# Designing a nanobody against dynein light chain

A tyrosine stands out on the edge strand of the target, dynein light chain, in a site that extends across a hydrophobic stretch of sheet to a charged helix. The binder is a 123-residue nanobody. All structures and binding changes here come from computation, and none has been confirmed by measurement.

Target sequence: MCDRKAVIKNADMSEEMQQDSVECATQALEKYNIEKDIAAHIKKGFDKKYNPTWHCIVGRNFGSYVTHETKHFIYFYLGQVAILLFKSG

Starting nanobody: QVQLVESGGGLVQAGGSLRLSCAASGRISSSTIMAWFRQAPGKEREFVAAVFGSSILIYADSVKGRFTISRDNAKNTVFLQMNSLKPEDTAVYYCAAGDEAAYSLEEREFYYWGQGTQVTVSS

The two are predicted to dock like this:
């Protein structure tokens, strides 16, 4: 069941990118039911719009921490689904 | 081909600590996700913690800041420091490594697995 309430837990990216992250994740959740497919959709969208290389992990009941500064990351909930999206390189 | 070997399991009293190690042999990129899973008696295998590169750390909510994952890329070794252990942490702990990218924390995303190391927490 898709829940559209977004709660941004941590981000280091522009407000435009944060909005795109939430929007892209919303579209992915409407289209796919499997966490891997949702993550792949988001990663591909960001690689295309903002250049490679993005990584996206989708799941439930996890927390994420960054021990070194990584530019361009966001960790947020969309409903009960947690989404980690970040760029490396 | 990658081989993973866990060590550091054992019997410990509740409130105690253990440090698990996972030595990887073969070619593992520093950008490969590596993780710990555990399987308690009568339960499905569940995610515990993961590290991507050296800076992205991911933890199951159930380990509530008690566990710390770390990675020594120079030695292809991943560690799990387990503090404030509870009887509910009793399980076989497995080290796992994914392909070049992981999109979820489900066990099917991880292709390489160790044989597991038993952790038993007595009350």

Numbering runs sequentially along each chain and follows no antibody scheme. At the start, the binder's CDR2 pairs with the strand carrying target Y65, while CDR3 reaches the helix carrying target E35 and K36. Each variant is compared with the template, the best design so far. All edits are in the binder, and residues of its partner are labelled "target".

## T32P+A101G+E106Q

The short version for T32P+A101G+E106Q: predicted binding is better, and this becomes the template. In CDR3, E106 sits near the like charge of target E35, whereas neutral Q106 hydrogen-bonds to it. Relief of that repulsion is a plausible cause, though the edits are not separated. G101 only grazes target H55, and position 32 in CDR1 has no lasting contact before or after.

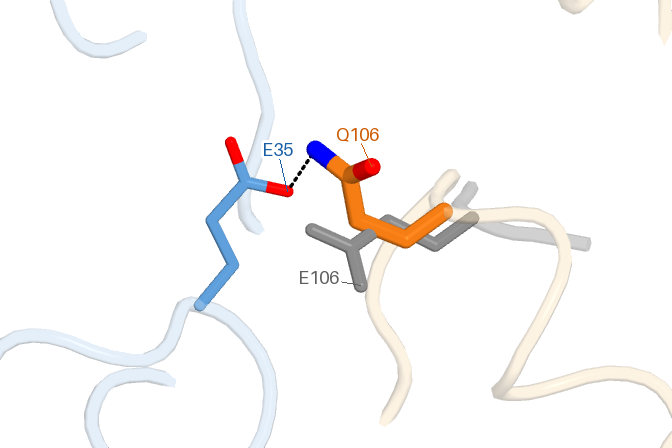
E106Q beside target E35, with the old side chain in gray, the new one in orange and target residues in blue. The close-ups each come from a single predicted structure, whose polar contacts are dashed; the text follows the consensus of the predictions, so the two can differ.

## S55T+Y103F+E109Y

When S55T+Y103F+E109Y is introduced into the template, predicted binding declines. In CDR2, T55 loses the serine's hydrogen bonds to target T67 and T70. F103 lies against the target helix, keeping the backbone bond to target V58 but losing that to C56. Y109 rests on target K36 as the glutamate did, without a complementary charge. This variant alone cannot assign blame.

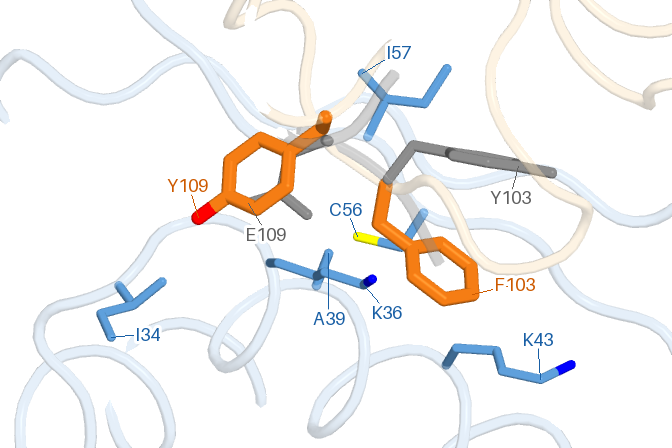
Y103F and E109Y with target I34, K36, A39, K43, C56 and I57.

## L57Q+Y59E+S104G

It would seem that L57Q+Y59E+S104G leaves predicted affinity lower. Q57 and E59 preserve CDR2's backbone pairing, and E59 adds a hydrogen bond to target Y65. G104 gives up the serine's contact with target E35, and S55 loses its bond to target T70. Polar side chains may cover this strand less well than leucine and an aromatic ring, or glycine may loosen CDR3.

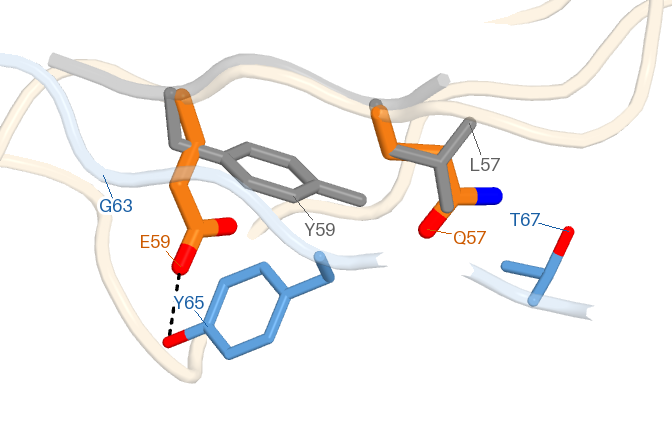
Y59E and L57Q with target G63, Y65 and T67.

## S31E+S55T+Y59F

On the matter of S31E+S55T+Y59F, predicted binding improves, and the variant becomes the template. E31 gives CDR1 a hydrogen bond to target S88. T55 keeps the backbone bond to target T67 and meets H68, while F59 retains the tyrosine's contacts, suggesting that the hydroxyl is dispensable. I56 also gains contact with target F73 and L84. The credit belongs to the edits as a group.

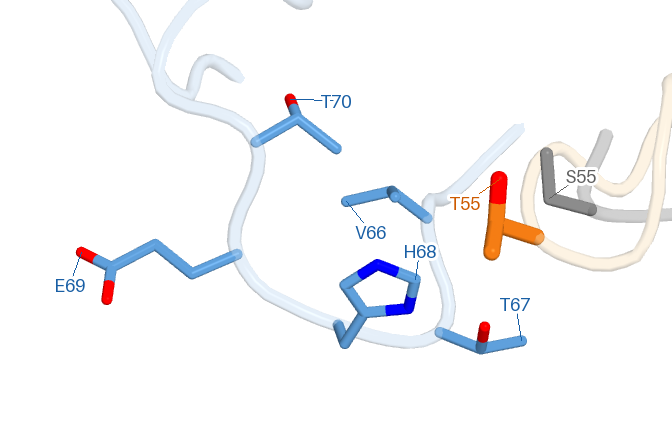
S55T with target V66, T67, H68, E69 and T70.

## E31Q+L57M+L105I

The predicted affinity conferred by E31Q+L57M+L105I trails the template's by a wide margin. Q31 loses the bond to target S88. M57 stays against target Y65 but drops the leucine's links to target S64 and T67. I105 still reaches target F62 but no longer target I57, perhaps because it branches closer to the backbone. Any of these losses could contribute.

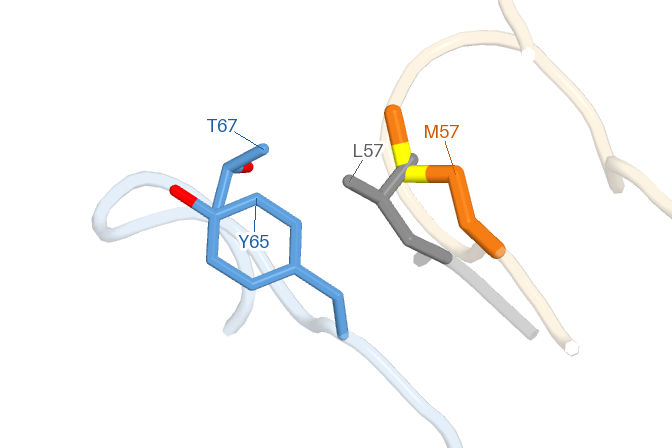
L57M with target Y65 and T67.

## F52V

The short version for F52V: predicted binding is worse. The CDR2 phenylalanine spans target H55 and F86, whereas valine reaches only F86. This broad aromatic surface seems to need a larger side chain, and a new backbone bond from E100 to target H55 does not compensate.

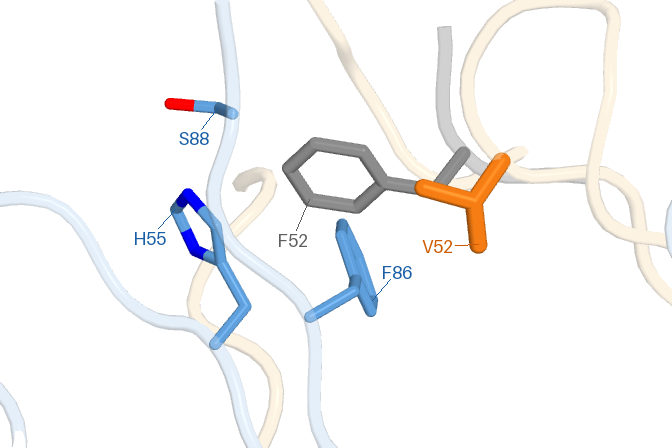
F52V with target H55, F86 and S88.

## E109Q

When E109Q is introduced, predicted binding declines sharply. In this template E109 forms a salt bridge with target K36. Glutamine is similar in size and still touches the lysine, so the missing charge is the likely cause, even though E100 takes up a salt bridge to that lysine. More distant contacts with target L84 and F62 also lapse.

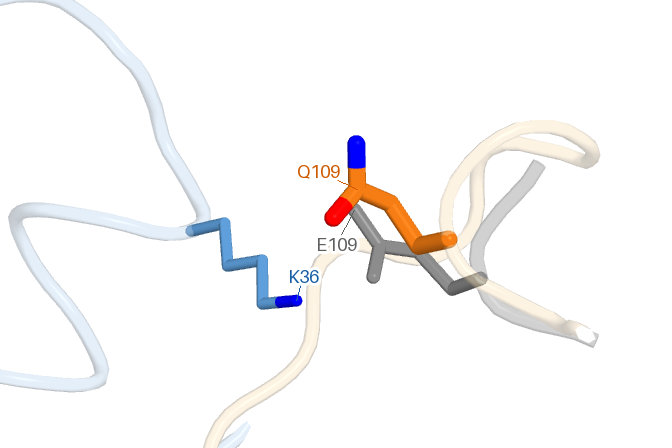
E109Q beside target K36.

## E109Y

It would seem that E109Y leaves predicted affinity far lower. Tyrosine leans on target K36 but cannot replace the salt bridge, and the same distant contacts lapse. With both an amide and a ring falling short, position 109 appears to need its negative charge. This edit may also explain the earlier decline of S55T+Y103F+E109Y.

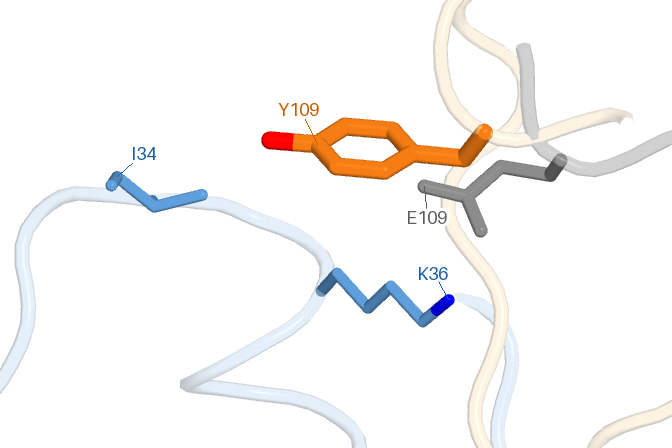
E109Y with target I34 and K36.

## Y103F

On the matter of Y103F, predicted binding improves, and the edit joins the template. The tyrosine makes backbone bonds to target C56 and V58 and touches target I57. Phenylalanine keeps the V58 bond and settles against target K36, A39, A40 and K43. Alanines and lysine stems offer a nonpolar bed that probably suits a ring without a hydroxyl. F52 now reaches target I57 and Q106 regains its bond to target E35, while E31 loses its bond to target S88.

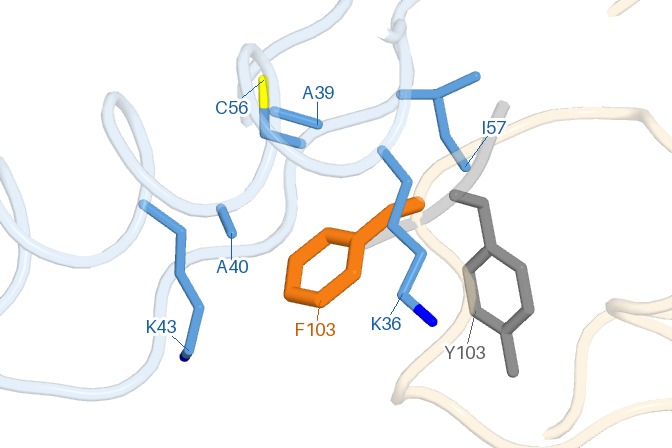
Y103F with target K36, A39, A40, K43, C56 and I57.

## S54E

The predicted affinity conferred by S54E falls far below the template's. Serine and glutamate both merely brush target T67, so the contacts do not explain the drop. The CDR2 turn may tolerate added size or charge poorly.

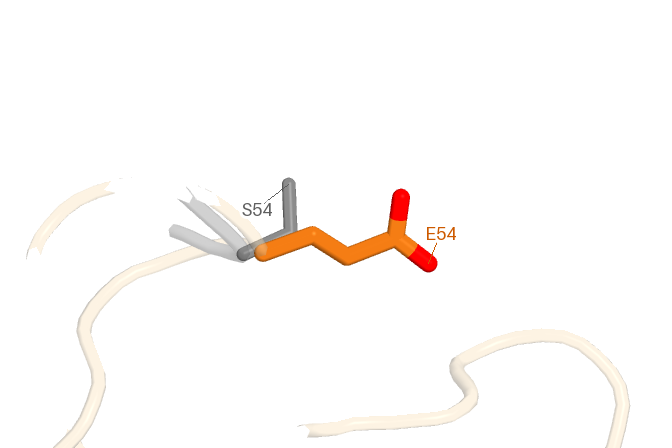
S54E, with no target residue close enough to be drawn.

## I56A+L57A+F59M

The short version for I56A+L57A+F59M: predicted binding is much worse. I56 nestles among target V66, F73, L84 and F86, of which alanine reaches only F86. A57 loses target T67, and M59 loses the ring's contact with target Y65. The backbone bonds at 57 and 59 survive, suggesting that strand pairing is not enough without side-chain burial.

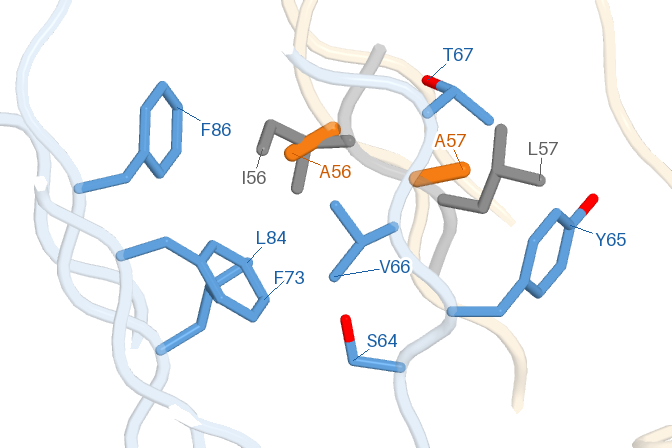
I56A and L57A with target S64, Y65, V66, T67, F73, L84 and F86.

## T55G+F59L+L105I

When T55G+F59L+L105I is introduced, predicted binding declines steeply. The variant cannot be placed reliably on the target, so its contacts are unknown. The edits alter residues that hold target T67, Y65, I57 and F62, and may weaken both loops at once.

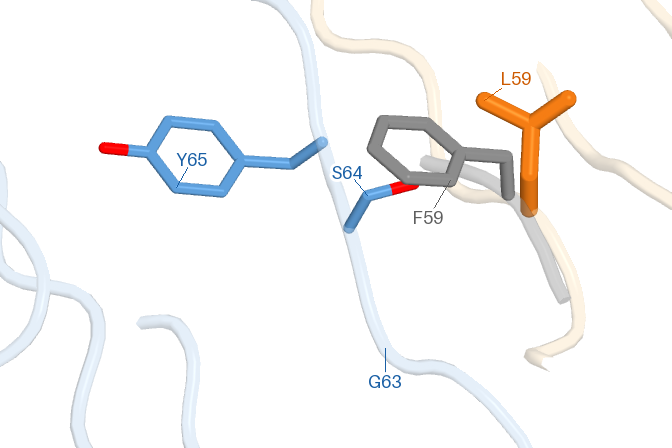
F59L with target G63, S64 and Y65.

## I58V

It would seem that I58V leaves predicted affinity much lower. Isoleucine bridges target F62 and L84, but valine, one carbon smaller, reaches only F62. F52 also loses touch with target H55. So large a cost for so small an edit suggests a closely fitted hydrophobic pocket.

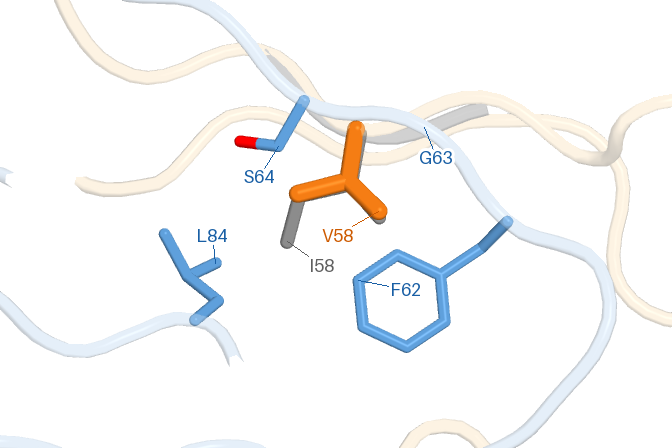
I58V with target F62, G63, S64 and L84.

## T55Y+L57Y+Q106R

On the matter of T55Y+L57Y+Q106R, predicted binding suffers badly. The strand pairing shifts: position 55 bonds to target E69 instead of T67, and position 57 to target T67 instead of Y65. The bulky rings may push CDR2 out of register. R106 forms a salt bridge with target E35, but any benefit is hidden in the combined result.

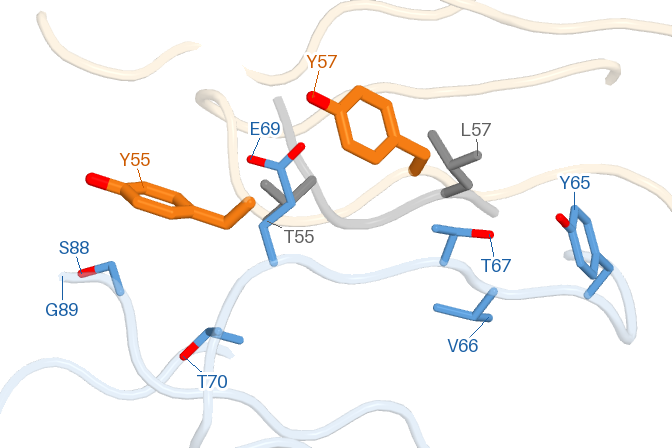
T55Y and L57Y with target Y65, V66, T67, E69, T70, S88 and G89.

## F59T

The predicted affinity conferred by F59T lags far behind the template's. Threonine keeps the backbone bond to target G63 but loses contact with target Y65, and F52, T55 and I56 also shed contacts. The ring at 59 probably helps seat the whole loop.

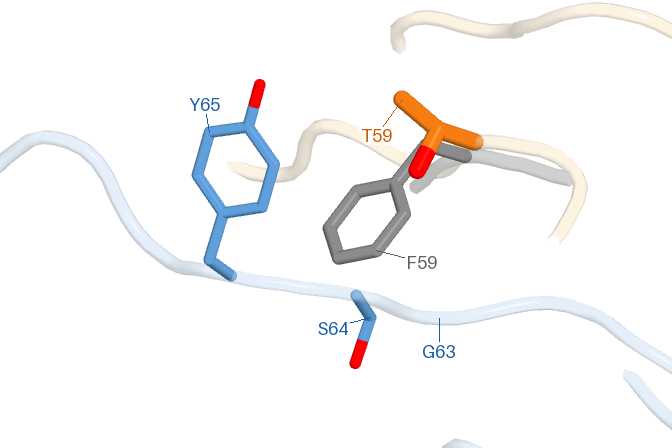
F59T with target G63, S64 and Y65.

## I56R

The short version for I56R: predicted binding is far worse. No dependable binding arrangement emerges. Isoleucine occupies the pocket of target V66, F73, L84 and F86, where a long, charged arginine would presumably be hard to fit and costly to bury.

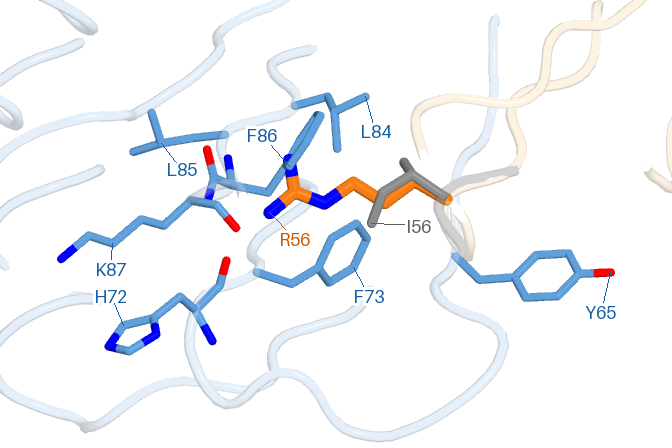
I56R laid onto the template's pose, with target Y65, H72, F73, L84, L85, F86 and K87.

## I56L+F59Q+L105V

When I56L+F59Q+L105V is introduced, predicted binding drops heavily, and the variant's position on the target is uncertain. The edits reshape the pocket residue at 56, remove the ring beside target Y65 and shorten the side chain facing target I57 and F62. Losing the ring fits the F59T result, but the individual costs are unknown.

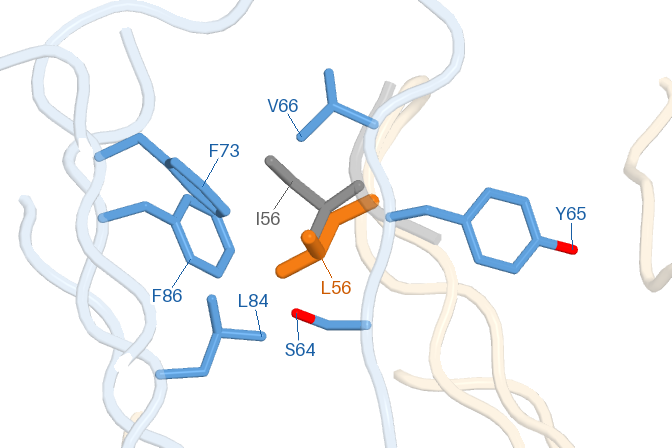
I56L with target S64, Y65, V66, F73, L84 and F86.

## The resulting design

The best design carries S31E+T32P+S55T+Y59F+A101G+Y103F+E106Q. It is predicted to bind far better than the starting nanobody, with a confidently modelled interface. Of these edits, only Y103F has a benefit shown in isolation.

Final nanobody: QVQLVESGGGLVQAGGSLRLSCAASGRISSEPIMAWFRQAPGKEREFVAAVFGSTILIFADSVKGRFTISRDNAKNTVFLQMNSLKPEDTAVYYCAAGDEGAFSLQEREFYYWGQGTQVTVSS

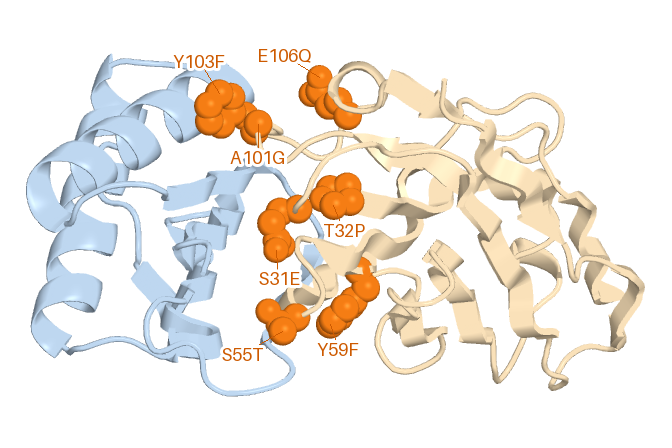
The final complex, with the target in pale blue, the binder in pale orange and side chains that differ from the start as orange spheres.

## What this target wants

The predictions favor a CDR2 that pairs its backbone with target G63, Y65 and T67 and buries well-fitted hydrophobic side chains. That means F52 across target H55 and F86, I56 in the pocket by target F73, I58 between target F62 and L84, and an aromatic ring at 59 against target Y65. Leucines at 57 and 105 look worth keeping, although both are replaced only alongside other edits.

In CDR3, they favor phenylalanine at 103 against the helix and, more tentatively, neutral glutamine at 106 beside target E35. They also favor glutamate at 109, although its salt bridge to target K36 is not a steady feature of the final model.

The changes they disfavor are smaller side chains at 52, 58 or 59, arginine at 56, glutamate at 54 and loss of the charge at 109. Bulky rings at 55 and 57 together are also suspect.